Researcher: The binder covers a mostly helical surface near the N-terminus of a tetratricopeptide repeat protein, where methionines and leucines lie between charged side chains.

The target sequence: MNIEALECMLAAGKDGALLCFGLGKGWLDAGNPVRAATHLGRCVVLDPQYSAAWKLLGKAWLASGQPQAAREAWQRGLSVAGSKGDQQARKEMQVFLRRLDREQADLAKAG

The starting minibinder: SIDEIVKIFKKMSRKEQIKFLQESANKALELARGKIKNDPAVQKFIMNKMLLAFRLLADGLIDESEPEVKEVFDKLGEAILEAAA

Modeller: The binder's third helix lies across target Met1, Leu6, Met9, Leu18 and Phe21, with target Lys14 and Lys25 toward either end, while its fourth helix covers the area around target Ala5. Every structure and outcome here is computed, and none comes from measurement.

Researcher: What happens with I36G in a loop and M47P in helix 3?

Modeller: Predicted binding is improved, and this candidate becomes the baseline for further substitutions. Pro47 keeps methionine's contact with target Lys14 but loses Met9, while position 36 makes no lasting contact either way. The contacts don't explain the gain.

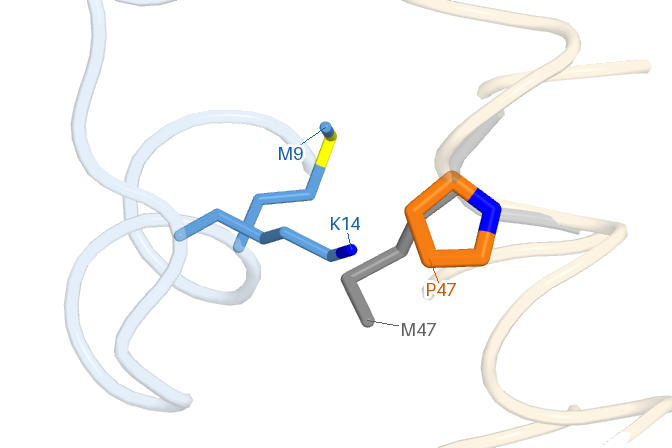
M47P beside target Met9 and Lys14, with the old side chain gray, the new one orange and target residues blue. Here and below, any dashes link polar atoms that lie close in one sampled model; the description keeps to bonds found in a majority of the models.

Researcher: And F54E with A58M, both in helix 3?

Modeller: This candidate is predicted to bind far worse. Phe54 rested against target Met1, Leu6 and Gly22, whereas glutamate only grazes Met1 and Leu6. Met58 keeps target Phe21 but loses Tyr50, and the binder shifts. A charge probably suits this nonpolar patch poorly.

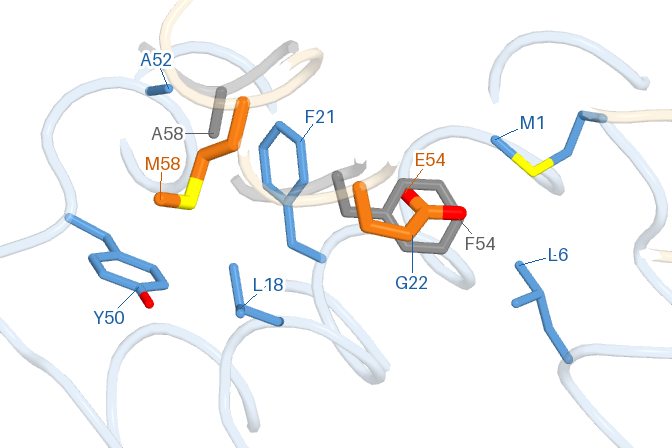
F54E and A58M with target Met1, Leu6, Phe21, Gly22 and Tyr50.

Researcher: What about A58Y, with G77Y in helix 4?

Modeller: Predicted binding is greatly reduced. Tyr58 trades target Tyr50 for Lys25, and Tyr77 presses on target Met1, Asn2 and Ala5, where glycine made little contact. Binder Met50 and Phe73 lose target Leu6 and Met1 respectively, suggesting that the rings displace existing packing.

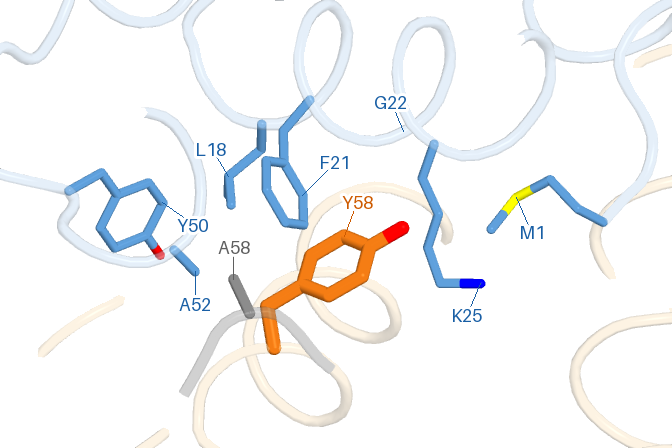
A58Y with target Phe21, Lys25 and Tyr50.

Researcher: How do L51R in helix 3 and E64I in the following loop fare?

Modeller: They are predicted to impair binding severely. Leu51 lay against target Met9, Leu18 and Leu19, and Glu64 formed a salt bridge with target Lys25. The candidate cannot be placed reliably, so blaming a buried charge or a missing bridge is only inference.

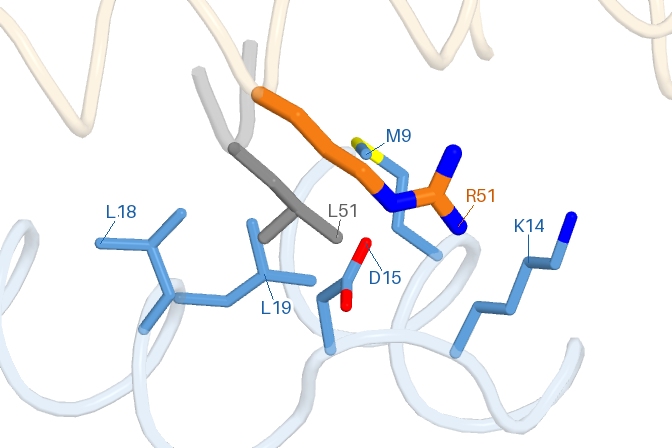
L51R with target Met9, Leu18 and Leu19.

Researcher: What do N48I and L57V do in helix 3?

Modeller: The candidate is expected to be a weaker binder. Position 48 loses its faint touch on target Lys14. Val57 keeps target Lys25 and adds Phe21, but binder Phe73 comes away from target Met1. Neither substitution can be singled out.

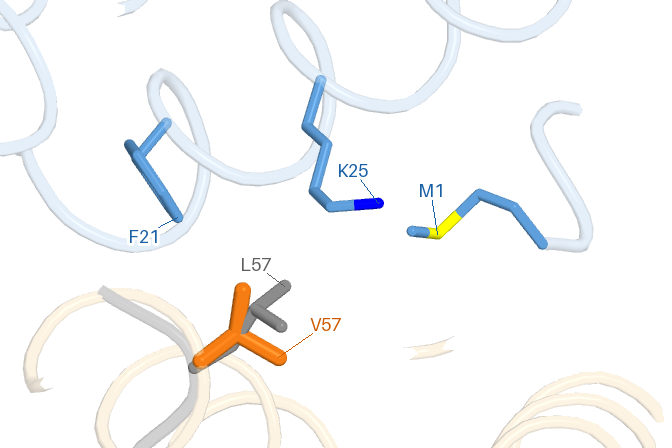
L57V with target Met1, Phe21 and Lys25.

Researcher: And L57F, with L81I in helix 4?

Modeller: Predicted binding is sharply reduced. Phe57 adds target Phe21 to its Lys25 contact, and Ile81 meets target Glu4 and Ala5 as leucine did. These contacts leave the drop unexplained.

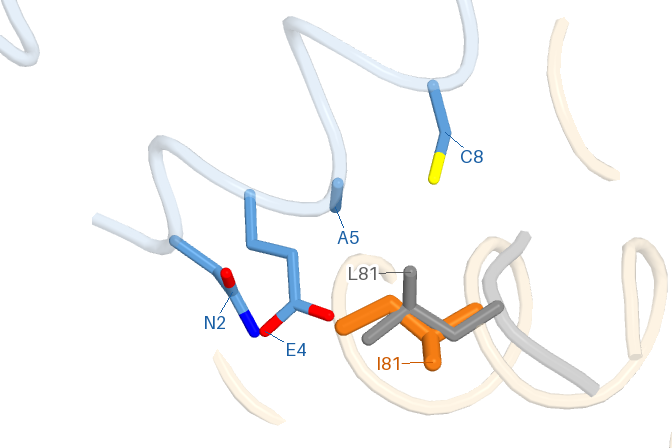
L81I with target Glu4 and Ala5.

Researcher: What comes of P47L with L51H?

Modeller: This is expected to be a much weaker binder. Pro47 touched target Lys14 and Leu51 sat among nonpolar side chains, but their replacements have no trustworthy placement. Histidine, like arginine, may be too polar for position 51.

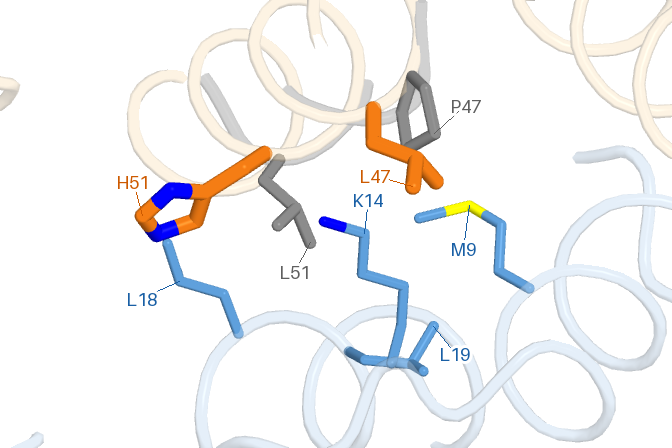
L51H and P47L laid onto the earlier design's pose, with target Met9, Lys14, Leu18 and Leu19.

Researcher: What about E64M alone?

Modeller: It is predicted to bind far worse. Methionine reaches target Met1 but gives up the salt bridge to target Lys25. That pairing apparently outweighs any repulsion between Glu64 and nearby target Asp29.

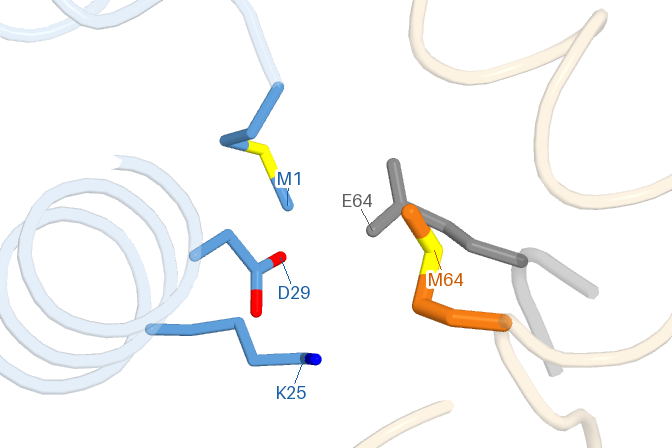
E64M with target Met1, Lys25 and Asp29.

Researcher: And A32G in helix 2, with K44D in helix 3?

Modeller: The pair is predicted to improve binding, and both join the baseline. Lys44 had no stable partner, whereas aspartate forms a salt bridge with target Lys14. Position 32 stays off the interface, so the new charge pair is the likelier cause, though it isn't isolated.

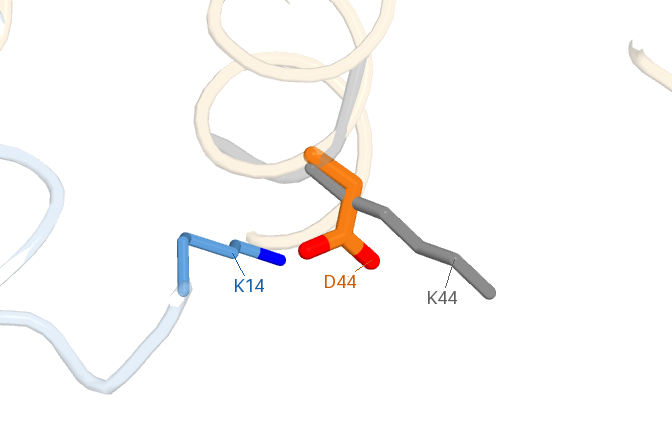
K44D with target Lys14.

Researcher: What does V72A do in helix 4?

Modeller: Predicted binding is essentially unchanged. Neither side chain has a persistent target contact, which probably explains the indifference. The baseline keeps valine.

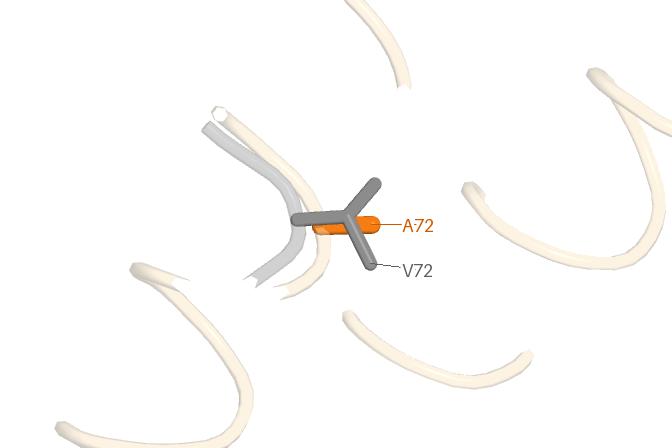
V72A, with no target residue close enough to draw.

Researcher: How does E64M fare on this baseline?

Modeller: It is again predicted to bind worse. Methionine once more exchanges the bridge to target Lys25 for contact with Met1, so binder Asp44 does not seem to make Glu64 dispensable.

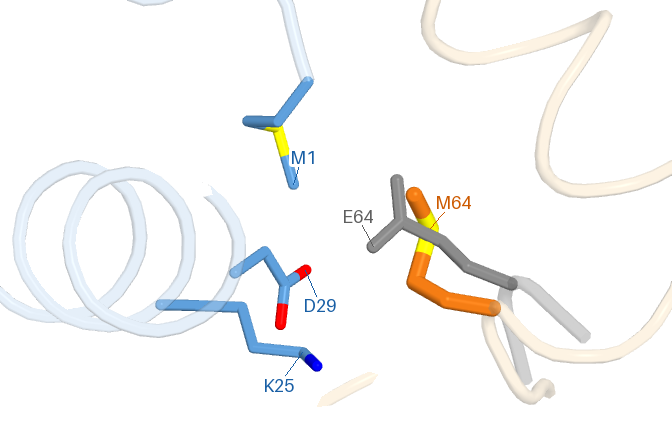
E64M beside target Met1, Lys25 and Asp29.

Researcher: And F54L?

Modeller: This candidate is expected to be a stronger binder and becomes the baseline. Leucine keeps target Met1 and Gly22 and swaps Leu6 for Leu18. Binder Leu57 gains target Phe21, and Glu64 hydrogen-bonds to the backbone of target Met1, although binder Leu51 loses target Leu18 and Leu19. A smaller side chain that remains nonpolar may let its neighbours settle better.

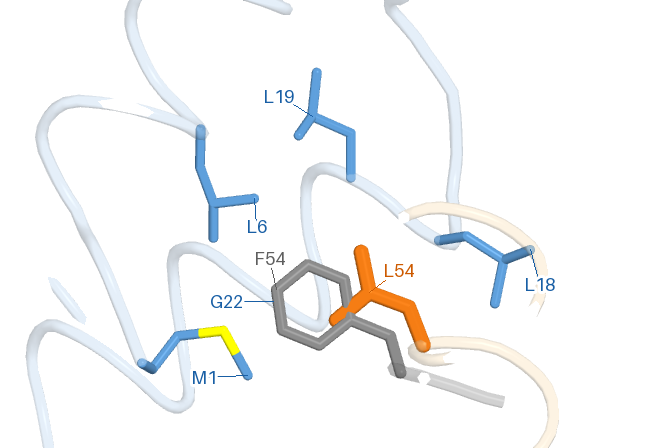
F54L with target Met1, Leu6, Leu18 and Gly22.

Researcher: What about E64F, with I80F in helix 4?

Modeller: Predicted binding is greatly reduced. Phe64 touches target Met1 but cannot supply glutamate's hydrogen bond or salt bridge. Phe80 meets target Ala5, Cys8 and Met9 as isoleucine did, yet binder Asp44 loses target Lys14. Losing the charge pairs at both ends probably contributes.

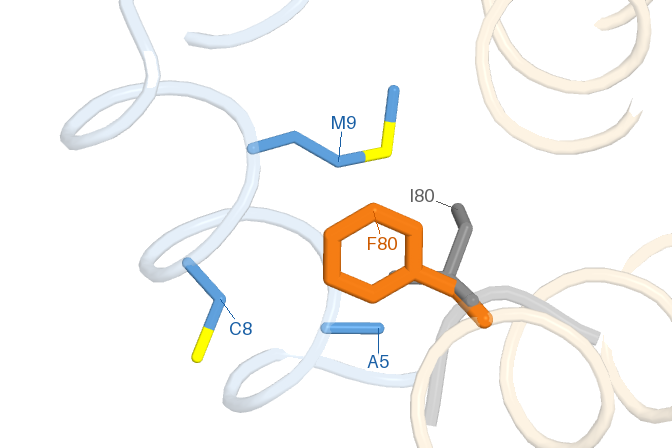
I80F with target Ala5, Cys8 and Met9.

Researcher: And E64H with L81E?

Modeller: Together they are predicted to impair binding. His64 retains the hydrogen bond to target Met1 but merely rests against Lys25. Glu81 keeps target Ala5 while bringing negative charge beside target Glu4, where leucine had packed, so repulsion may add to the cost.

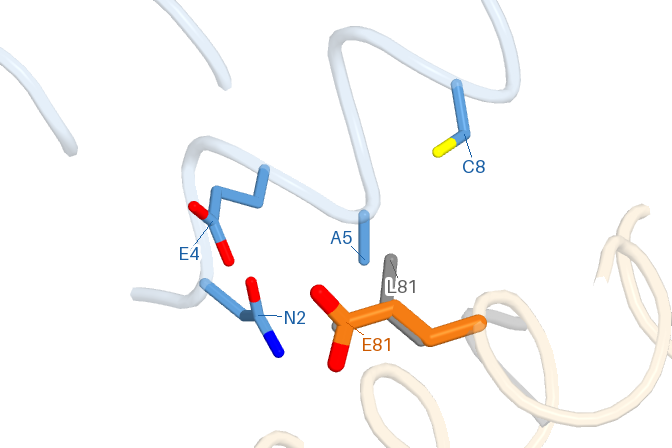
L81E with target Glu4, Ala5 and Cys8.

Researcher: How do L51Y and R55I fare in helix 3?

Modeller: The candidate is predicted to bind much worse. Tyr51 keeps target Met9, adds Leu18 and Leu19, and hydrogen-bonds to the Lys14 backbone, while Ile55 retains arginine's contact with target Leu18. However, binder Glu64 loses its salt bridge and Leu54 loses target Gly22. Accommodating tyrosine may disturb the wider interface.

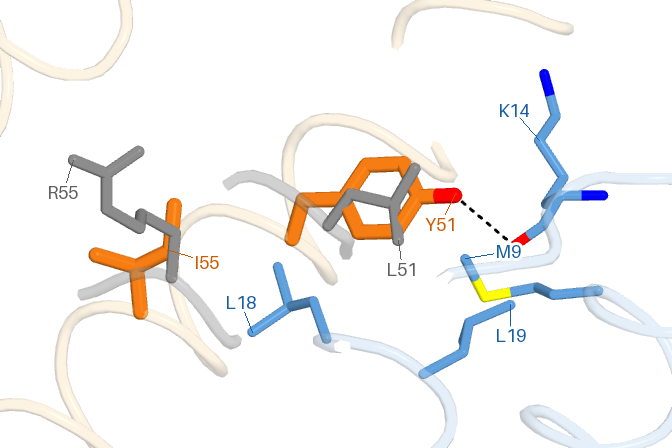
L51Y and R55I with target Met9, Lys14, Leu18 and Leu19.

Researcher: What happens with E64K and L81M?

Modeller: A weaker binder is expected. Lys64 pairs with target Asp29 instead of Lys25 and loses the hydrogen bond to target Met1, while Met81 preserves leucine's contacts. The new bridge may be a poor replacement, though methionine could share the blame.

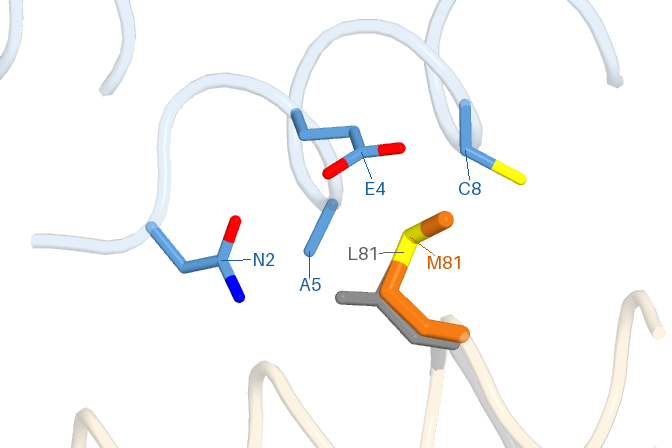
L81M with target Glu4 and Ala5.

Researcher: And P47F with L57G?

Modeller: Predicted binding is reduced. In this baseline Pro47 touches target Met9 and Lys14, and phenylalanine adds Ala12. Glycine gives up Leu57's packing against target Phe21 and Lys25, and binder Glu64 loses its bridge, which plausibly outweighs the added contact.

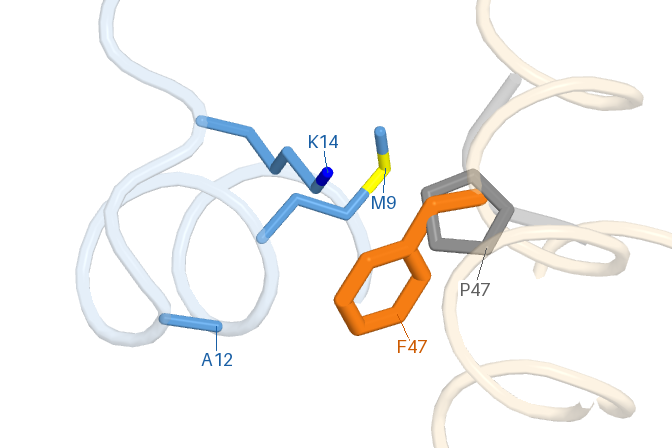
P47F with target Met9, Ala12 and Lys14.

Researcher: What about M50G in helix 3, with I80F?

Modeller: They are predicted to impair binding heavily. Met50 covered target Leu6 and Met9, whereas glycine only brushes Met1, and Phe80 loses target Ala5. Glycine may leave a gap and loosen the helix, but its effect can't be separated from the ring's.

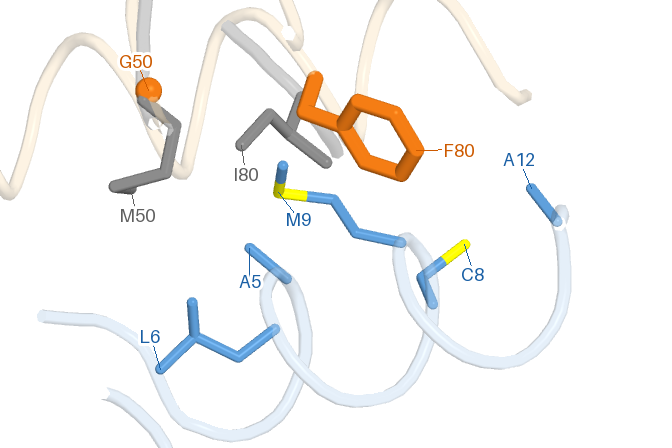
I80F and M50G with target Ala5, Leu6, Cys8 and Met9.

Researcher: And L81A?

Modeller: It is predicted to bind worse. Leucine lay against target Glu4 and Ala5, and alanine holds neither, presumably because it is too short.

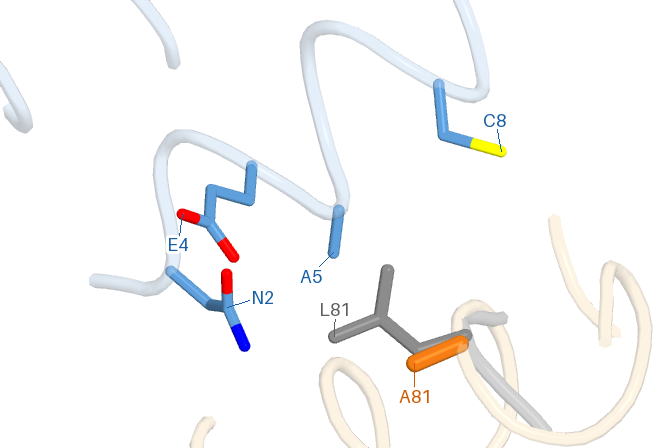
L81A with target Glu4 and Ala5.

Researcher: Which design comes out best overall?

Modeller: The one carrying A32G, I36G, K44D, M47P and F54L, which is predicted to bind far better than the start and has a confidently modelled interface.

Its sequence: SIDEIVKIFKKMSRKEQIKFLQESANKALELGRGKGKNDPAVQDFIPNKMLLALRLLADGLIDESEPEVKEVFDKLGEAILEAAA

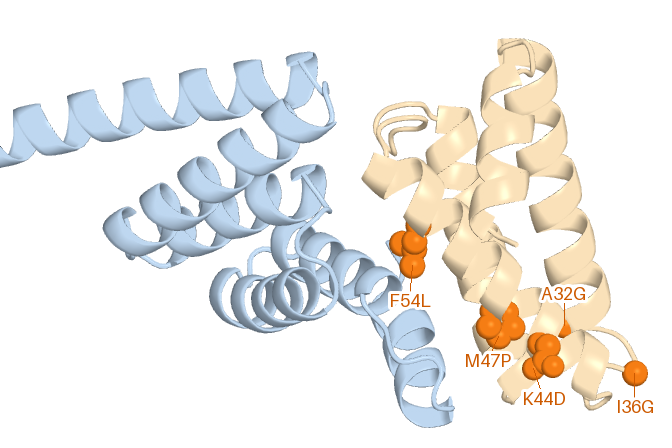
The final complex, with the target pale blue, the binder pale orange and side chains that differ from the start as orange spheres.

Researcher: So what does this target want from a binder?

Modeller: The predictions favor a nonpolar centre with an acidic residue at each end. Binder Pro47, Met50, Leu51 and Leu54 cover target Met1, Leu6, Met9 and Leu18, with leucine preferred over phenylalanine at 54. Binder Leu57 and the small Ala58 meet target Phe21, Phe73 meets target Met1, and the aliphatic Ile80 and Leu81 cover the area around target Ala5. Binder Asp44 and Glu64 pair with target Lys14 and Lys25, with the more direct evidence for Glu64.

They disfavor replacing Glu64 or trimming Leu81 to alanine. Paired substitutions also argue, less decisively, against polar side chains at 51 and 54, glycine at 50 and 57, and new aromatic rings in the interface, where a contact gained locally often comes with others lost elsewhere.